The nanobody covered a patch of the cyclophilin TM1367-like domain-containing protein made of strands, their neighboring loops and a short stretch of helix. This surface mixed exposed tryptophan, tyrosine and leucine side chains with polar and charged groups. All structures and outcomes described here were computed by a model and have not been checked by experiment.

Target sequence: MVETKILIDFEDIGIVECTLSDENNPRTYAAVLSRIPFESRANTWGAEIYFDTPITASIENSKKKVNIGDVAYWPPGKALCLFFGPTLASKGSEPVAASPVNVIGKVTKNIDVLSKVKDGTRLMVRFT

Starting nanobody sequence: QVQLQESGGGLVQAGGSLRLSCAASRSLSNLLLMNWYRQPPGMQRELVATINGFDEGFYADSVKGRFTISRDRARNTVYLQMNSLKPEDTGVYYCNALVLNEERDRTERYWGQGTQVTVSS

Backbone model:
Amino acid sequence: MVETKILIDFEDIGIVECTLSDENNPRTYAAVLSRIPFESRANTWGAEIYFDTPITASIENSKKKVNIGDVAYWPPGKALCLFFGPTLASKGSEPVAASPVNVIGKVTKNIDVLSKVKDGTRLMVRFT
Amino acid sequence: QVQLQESGGGLVQAGGSLRLSCAASRSLSNLLLMNWYRQPPGMQRELVATINGFDEGFYADSVKGRFTISRDRARNTVYLQMNSLKPEDTGVYYCNALVLNEERDRTERYWGQGTQVTVSS
Repeated sequence: MVETKILIDFEDIGIVECTLSDENNPRTYAAVLSRIPFESRANTWGAEIYFDTPITASIENSKKKVNIGDVAYWPPGKALCLFFGPTLASKGSEPVAASPVNVIGKVTKNIDVLSKVKDGTRLMVRFT
Repeated sequence: QVQLQESGGGLVQAGGSLRLSCAASRSLSNLLLMNWYRQPPGMQRELVATINGFDEGFYADSVKGRFTISRDRARNTVYLQMNSLKPEDTGVYYCNALVLNEERDRTERYWGQGTQVTVSS
């Protein structure tokens, strides 16, 4: 298992730290790392933040039911997703994606920042 | 470019029904998500329903069981069927599309101009 720390800097709001790993979706993990750093804009969907990336990756070991704190890649939208609570697809407190995603890590610091992020918030993804 | 036009709003008594339409100016074969938002009087806009590219619908808790989102691919239109309407459903309803632009290799988001829904007691 290989791990890599990244930062996601939400302009005027805060910075979260994520730990990505190759444990579950190694091809997606590698693809994501190959395109950092980049800028994007946030979208919200319940207690999920997602944003466009320059990354291309296919469905791998994907799933819809994910965990609070999961970092995932959403192939149809070429997006990274940060889950921090229930979404519109959830039936309880656990996050559920709108369609299958490739989980590649966890938010490891400052997850509370995500609740302050709004649609259109500018962001930067970078290495530590 | 995609233009979205909402229609079907109006004045309705509590307990009544309305069907909102969101017509797109061209085919949305690359539609990732279509959303309905509403903005109640004096309040912030809130997400009401989402339909994904597989035609699965998802709903805010406040409307589950009363609202149904659906898609007519032939007419390039997404619908919001609103049943058992309540005064708190009053607001301006907006459709919003997230579309993959394969030529530019990026997603694009489009908004309609809104349609008023007023539910009287």

Numbering runs sequentially along each chain and follows no antibody scheme. Each design was built on, and compared with, the parent sequence, meaning the best one up to that point.

## Design 1: Thr50Lys and Phe58Tyr

Both substitutions lay in the binder's CDR2. Thr50 hydrogen-bonded to and rested against target Trp45, while Phe58 sat among target Trp45, Leu88, Ala89 and Ala98. Predicted affinity fell sharply, and the parent was kept. The model could not place the variant reliably, so its contacts were unknown. A long, charged lysine or an added hydroxyl may have fitted poorly beside Trp45, but neither was tested alone.

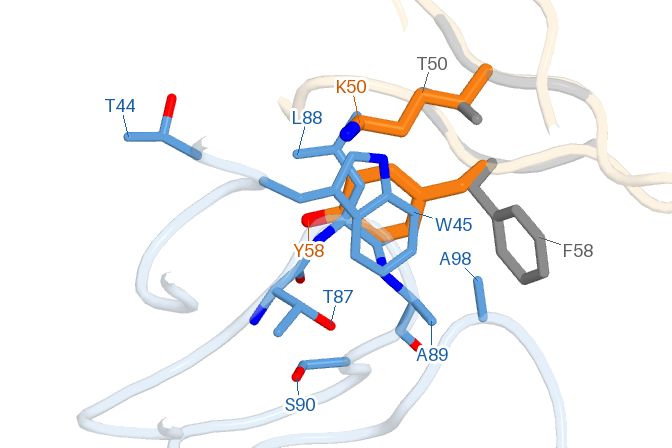
Thr50Lys and Phe58Tyr laid onto the parent's pose near target Trp45, Leu88, Ala89 and Ala98, with old side chains gray, new ones orange and target residues blue. Dashes in these pictures mark polar contacts in a single prediction; some don't hold up in repeat predictions, and the text doesn't count them.

## Design 2: Tyr59Phe and Arg109His

Binder Tyr59, in CDR2, only grazed target Leu88, and Arg109, in CDR3, hydrogen-bonded to target Asn43 and Tyr50. The pair was predicted to stabilize the complex greatly and became the parent sequence. Phe59 still grazed Leu88, and His109 kept only the bond to Asn43. New hydrogen bonds joined the binder's framework Lys64 to the backbone of target Ser90, and the backbone of binder Thr107 to target Asp52. The compact histidine may have let CDR3 settle better, although this design could not separate the substitutions.

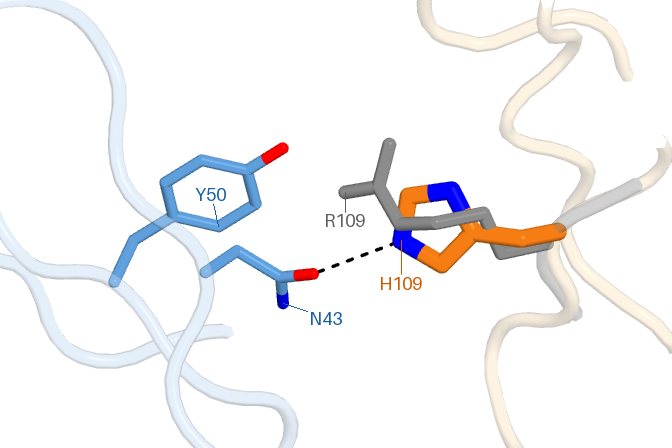
Arg109His with target Asn43 and Tyr50.

## Design 3: Phe58Val and Phe59Ala

Binder Phe58 lay against target Trp45, Leu88, Ala89 and Ala98, whereas Phe59 merely brushed Leu88. Shrinking both brought a steep fall in predicted affinity, so neither substitution was kept. Val58 no longer reached Ala98, and Ala59 stayed at the margin. Valine probably left the hydrophobic patch underfilled, though a cost from the alanine could not be excluded.

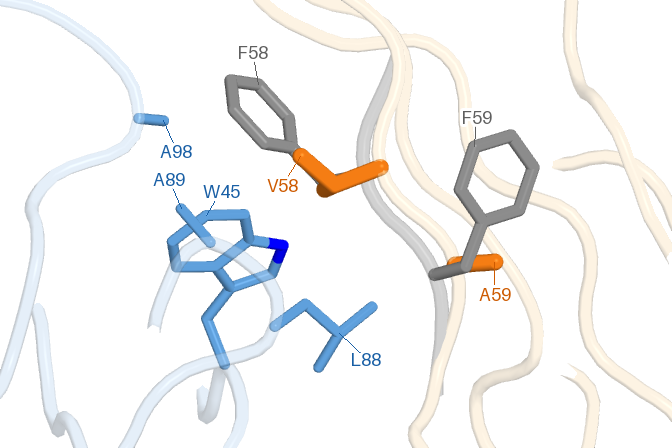
Phe58Val and Phe59Ala with target Trp45, Leu88, Ala89 and Ala98.

## Design 4: Phe59Tyr

This substitution restored the binder's original tyrosine where Phe59 lightly touched target Leu88. Predicted affinity was essentially unchanged, and the parent stayed. Tyr59 made the same faint contact. Since the hydroxyl mattered so little, His109 was the likely source of the gain in design 2.

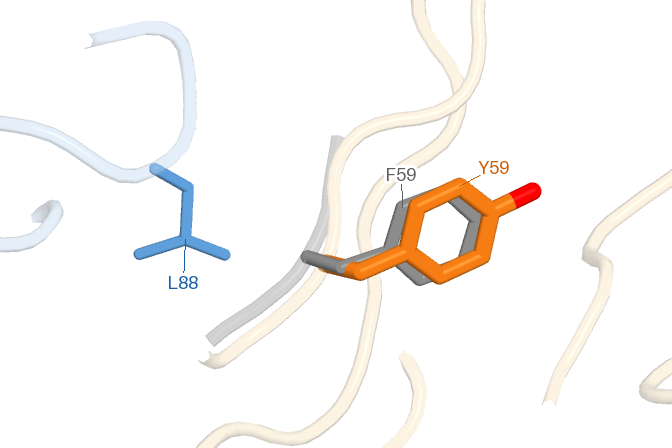
Phe59Tyr beside target Leu88.

## Design 5: Asn52Leu and Phe54His

In the binder's CDR2, Asn52 hydrogen-bonded to the backbone of target Ala98, and Phe54 leaned on target Ser99. Predicted affinity rose, and both substitutions were carried forward. Leu52 made nonpolar contact with Ala98, while His54 had no lasting partner. Elsewhere, binder Arg106 gained a salt bridge to target Asp52, and binder Leu33 loosened from target Trp74. Leucine may have suited the small nonpolar alanine, but the benefit could also have come from the histidine or the new salt bridge.

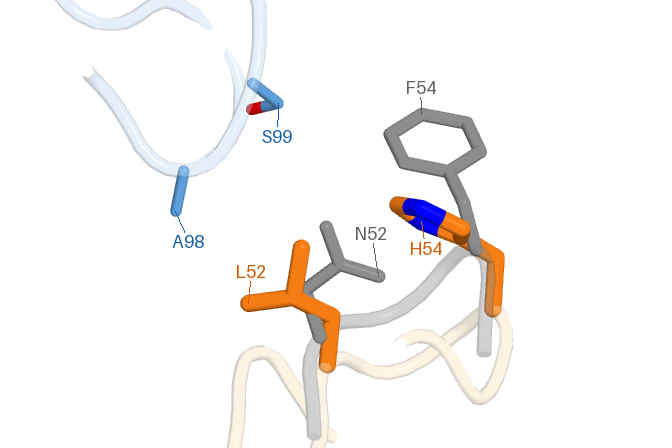
Asn52Leu and Phe54His with target Ala98 and Ser99.

## Design 6: Leu33Tyr

Binder Leu33, in CDR1, was now only in glancing contact with target Tyr50 and Trp74. Tyrosine here was predicted to destabilize the complex severely and was dropped. It did press against both rings and hydrogen-bond to Tyr50. However, binder Leu98 lost Tyr50, binder Glu56 lost its salt bridge to target Lys64, and the binder's own Lys64 lost its bond to target Ser90. The larger side chain seemed to make local contacts by displacing others.

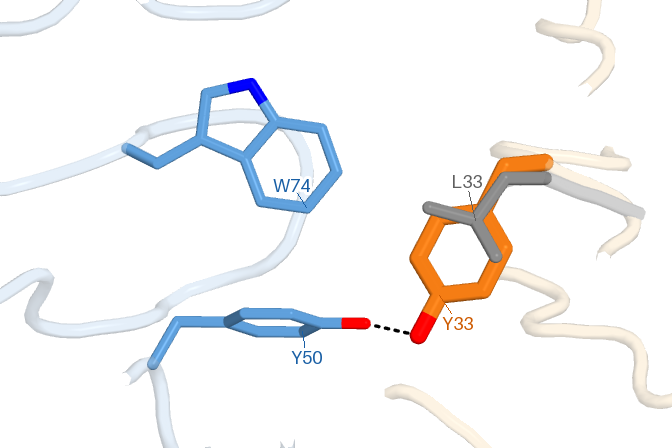
Leu33Tyr with target Tyr50 and Trp74.

## Design 7: Leu33Phe

Phenylalanine replaced the same binder leucine at the edge of target Tyr50 and Trp74. Predicted affinity fell, though less than with tyrosine, and Leu33 was retained. Phe33 contacted target Tyr50, Trp74 and Ala98, but binder Asp105 no longer lay against target Lys78, and binder Arg106 lost its salt bridge to target Asp52. Both aromatic residues apparently took more room than this position offered.

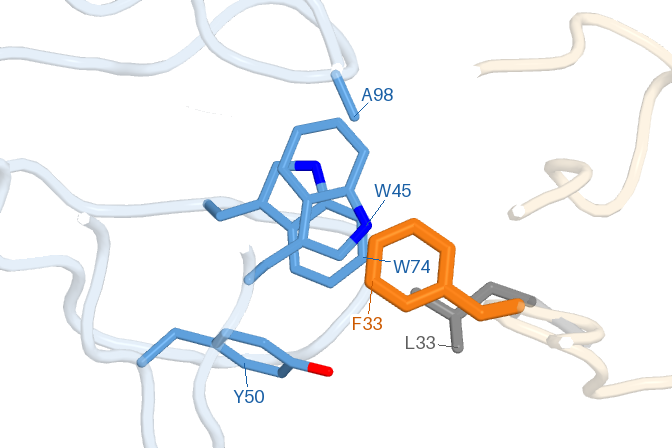
Leu33Phe with target Trp45, Tyr50, Trp74 and Ala98.

## Design 8: Asp55Gly

Binder Asp55, in CDR2, had no persistent contact with the target. Glycine was predicted to stabilize the complex and entered the parent sequence. It made no steady contact either, so the contacts did not explain the gain. Glycine can adopt backbone angles that strain other residues, which might have eased the turn in this loop.

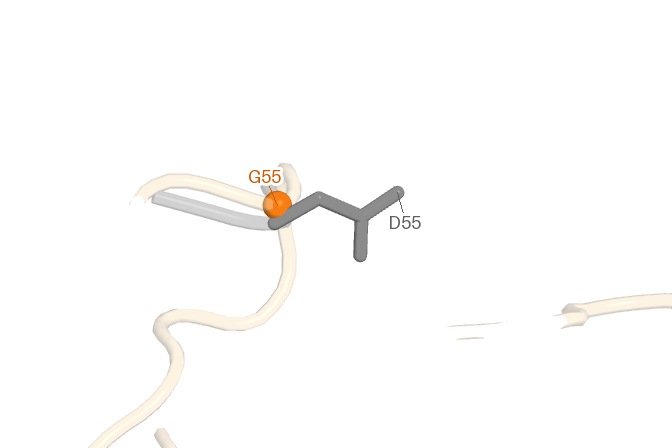
Asp55Gly, with no target residue close enough to be drawn.

## Design 9: Thr107Val

Binder Thr107, in CDR3, sat against target Asp52 and hydrogen-bonded to it through both side chain and backbone. With valine, predicted affinity dropped, and the threonine stayed. Val107 touched target Gly77 instead. Binder His109 picked up a bond to Asp52, but binder Leu32 lost target Trp74 and Gly77, and binder Leu100 lost target Lys78. Valine resembles threonine in shape but has no hydroxyl, so that group probably anchored the loop to the carboxylate.

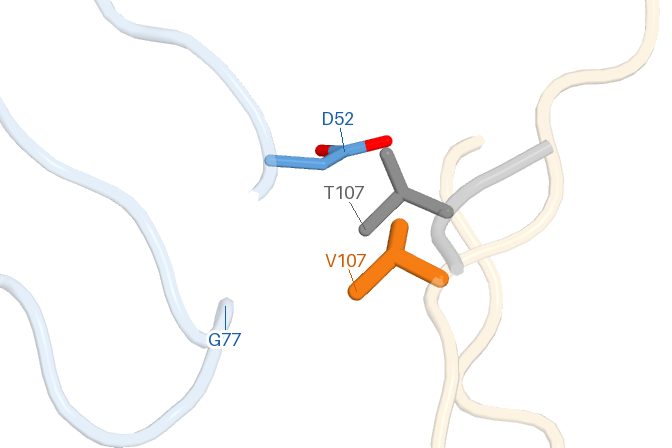
Thr107Val with target Asp52 and Gly77.

## Design 10: Phe58Glu and Phe59Ser

Polar residues replaced binder Phe58, on the patch around target Trp45, and Phe59, at the fringe of target Leu88. The result was a large loss of predicted affinity, and the parent stood. Glu58 kept target Leu88 and Ala89 but lost Trp45 and Ala98, while Ser59 remained peripheral. Binder Lys64 switched its backbone partner from target Ser90 to Leu88, and binder Arg106 lost a bond to the backbone of target Glu39. A carboxylate was probably costly to bury on such a nonpolar surface.

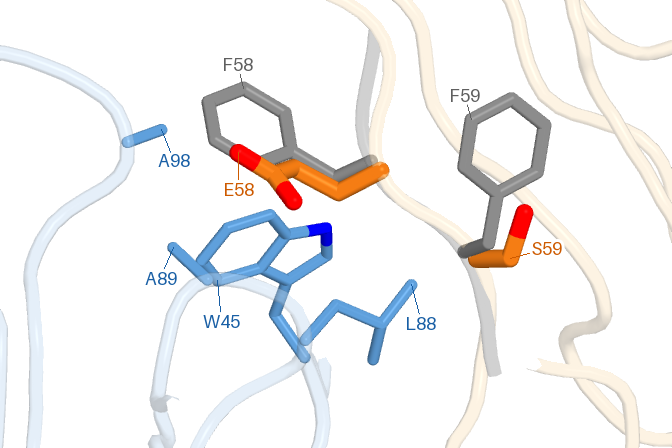
Phe58Glu and Phe59Ser with target Trp45, Leu88, Ala89 and Ala98.

## Design 11: Phe59Tyr and His109Arg

These substitutions reversed design 2, replacing binder Phe59, which skimmed target Leu88, and His109, which hydrogen-bonded to target Asn43. They were predicted to destabilize the complex and were not adopted. Tyr59 still skimmed Leu88, and Arg109 bonded to both Asn43 and target Tyr50. Meanwhile, binder Lys64 lost target Ser90 and binder Leu100 lost target Lys78. Phe59Tyr alone had been neutral, so arginine was the likely cause, despite its extra hydrogen bond.

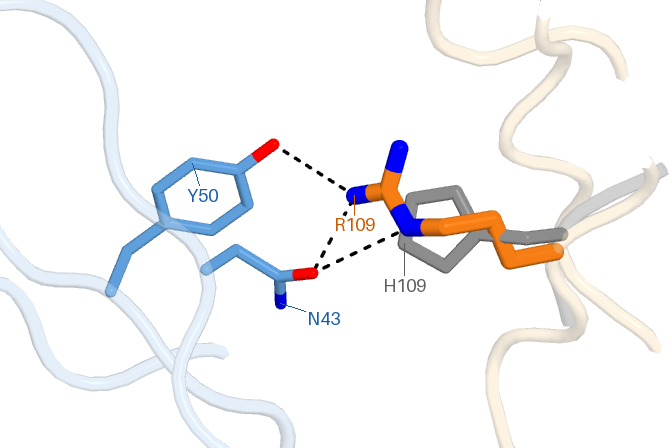
His109Arg with target Asn43 and Tyr50.

## Design 12: Phe58Ile

Only binder Phe58 changed, in its seat among target Trp45, Leu88, Ala89 and Ala98. Predicted affinity fell a long way, and phenylalanine was kept. Ile58 touched the same residues, yet the Glu56 salt bridge, the bond to target Ser90 and binder Leu32's contact with target Gly77 disappeared. CDR3 gained contacts with target Trp74, Gly77 and Asn43, suggesting a shifted pose. Hydrophobicity alone was not enough, and the flat ring probably supplied a fit that a branched chain could not.

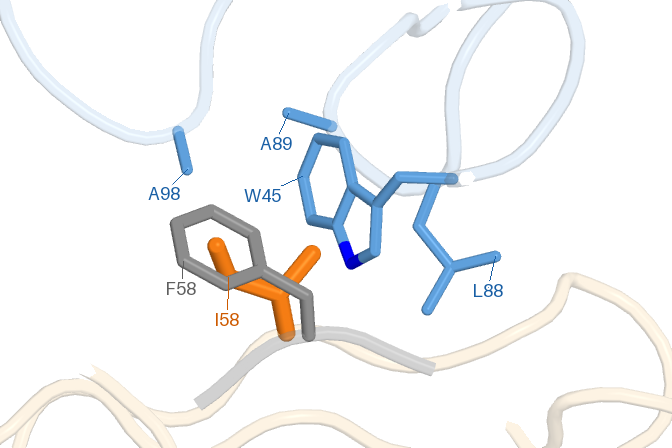
Phe58Ile with target Trp45, Leu88, Ala89 and Ala98.

## Design 13: Glu56Ala and Phe58Asn

Binder Glu56 formed a salt bridge with target Lys64, and Phe58 covered the patch beside target Trp45. Replacing both was predicted to destabilize the complex strongly, leaving the parent in place. Ala56 had no steady partner, Asn58 fell short of target Ala98, and binder Arg106 lost its bond to target Glu39. Removing the ring could have accounted for this much damage, so the value of the salt bridge remained uncertain.

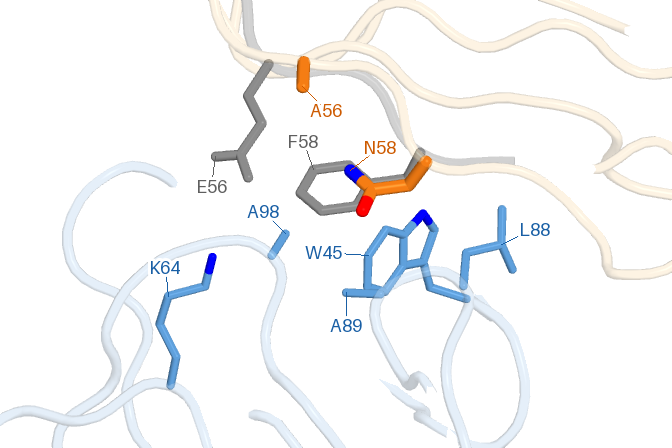
Glu56Ala and Phe58Asn with target Trp45, Lys64, Leu88, Ala89 and Ala98.

## Design 14: Phe58Leu and Asp105Ser

Binder Phe58 rested on target Trp45, Leu88, Ala89 and Ala98, while Asp105, in CDR3, lay along target Lys78 and paired with its charge. Predicted affinity dropped steeply, and both substitutions were discarded. Leu58 missed Ala98, and Ser105 offered Lys78 only a backbone hydrogen bond. The Glu56 salt bridge broke and CDR3 contacts shifted much as with isoleucine. That resemblance pointed to the missing ring, although the lost charge may have contributed.

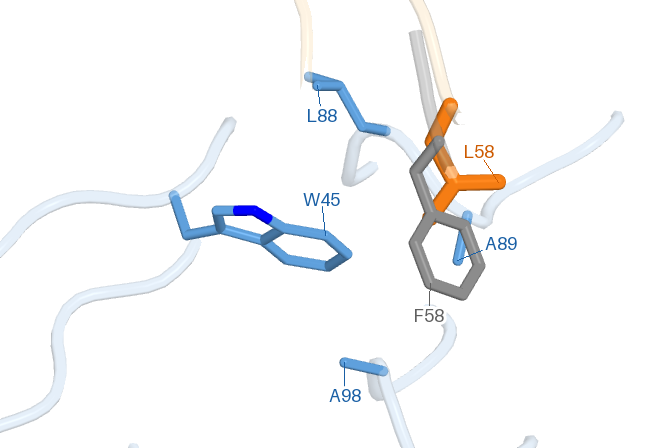
Phe58Leu with target Trp45, Leu88, Ala89 and Ala98.

## Design 15: Phe59Leu

Leucine took the place of binder Phe59, which just reached target Leu88. The complex was predicted to be about as stable as before, and the parent was retained. Leu59 touched Leu88 just as lightly, suggesting that this position had no need of a ring.

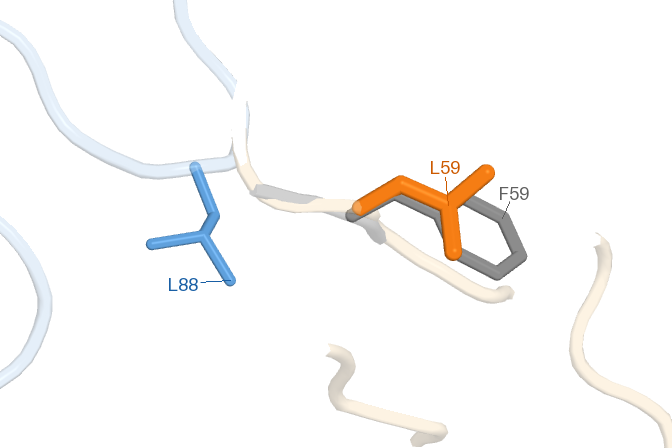
Phe59Leu beside target Leu88.

## Design 16: Leu32Ser and Phe59Arg

Binder Leu32, in CDR1, nestled against target Trp74, Pro76 and Gly77, while Phe59 sat at the rim by target Leu88. Predicted affinity fell heavily, and neither substitution was carried forward. The model found no dependable binding arrangement. Serine would have stripped nonpolar cover from the tryptophan and proline, a plausible cause, but the arginine's effect was not separated from it.

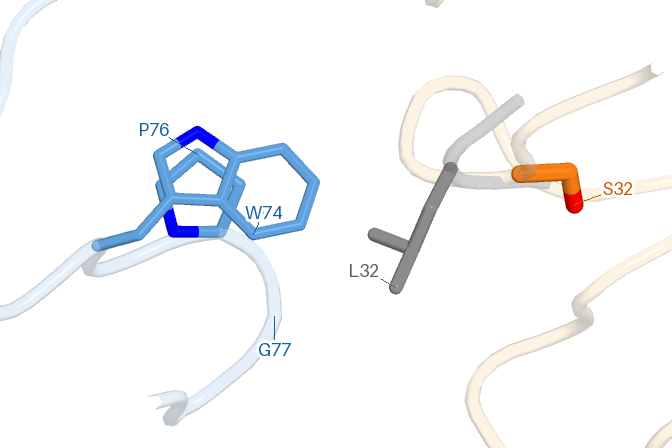
Leu32Ser laid onto the parent's pose near target Trp74, Pro76 and Gly77.

## What the target wanted from a binder

Design 8 was the best overall, with Asn52Leu, Phe54His, Asp55Gly, Tyr59Phe and Arg109His relative to the start. Its predicted affinity was much higher than the starting nanobody's, and its interface was modelled with confidence.

Final sequence: QVQLQESGGGLVQAGGSLRLSCAASRSLSNLLLMNWYRQPPGMQRELVATILGHGEGFFADSVKGRFTISRDRARNTVYLQMNSLKPEDTGVYYCNALVLNEERDRTEHYWGQGTQVTVSS

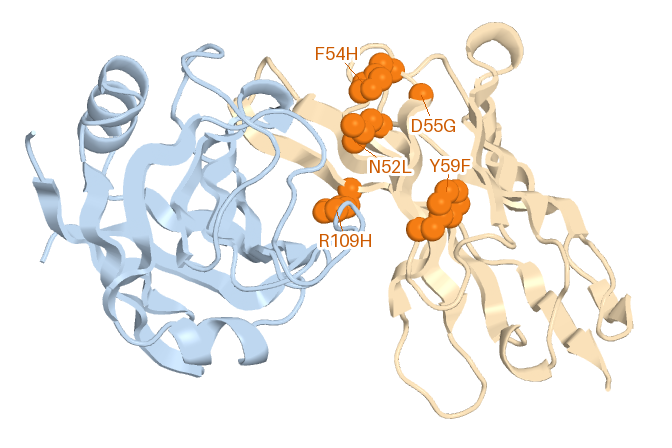
The final complex, with the target pale blue, the binder pale orange and side chains that differ from the start as orange spheres.

The predictions most clearly favored phenylalanine at binder position 58, against target Trp45, Leu88, Ala89 and Ala98. Every design that replaced it fared far worse, though only isoleucine was tested alone. Binder Thr50, Leu47 and Leu52 surrounded it on the same patch. On the other side, binder Leu32 covered target Trp74, Pro76 and Gly77, and binder Leu98 met target Tyr50, although neither leucine's contribution was isolated.

Among the polar contacts, the predictions favored a hydroxyl at binder position 107 facing target Asp52, and histidine over arginine at 109 facing target Asn43. The best design also kept salt bridges from binder Glu56, Asp105 and Arg106 to target Lys64, Lys78 and Asp52, respectively, none of them tested alone. Glycine was preferred to aspartate at binder position 55, while position 59 accepted phenylalanine, tyrosine or leucine about equally.

The predictions argued against losing the ring at binder position 58, adding an aromatic residue at 33 or removing the hydroxyl at 107. At positions 33 and 109, the larger side chains made extra local contacts but gave lower predicted affinity, probably because they disturbed the fit elsewhere.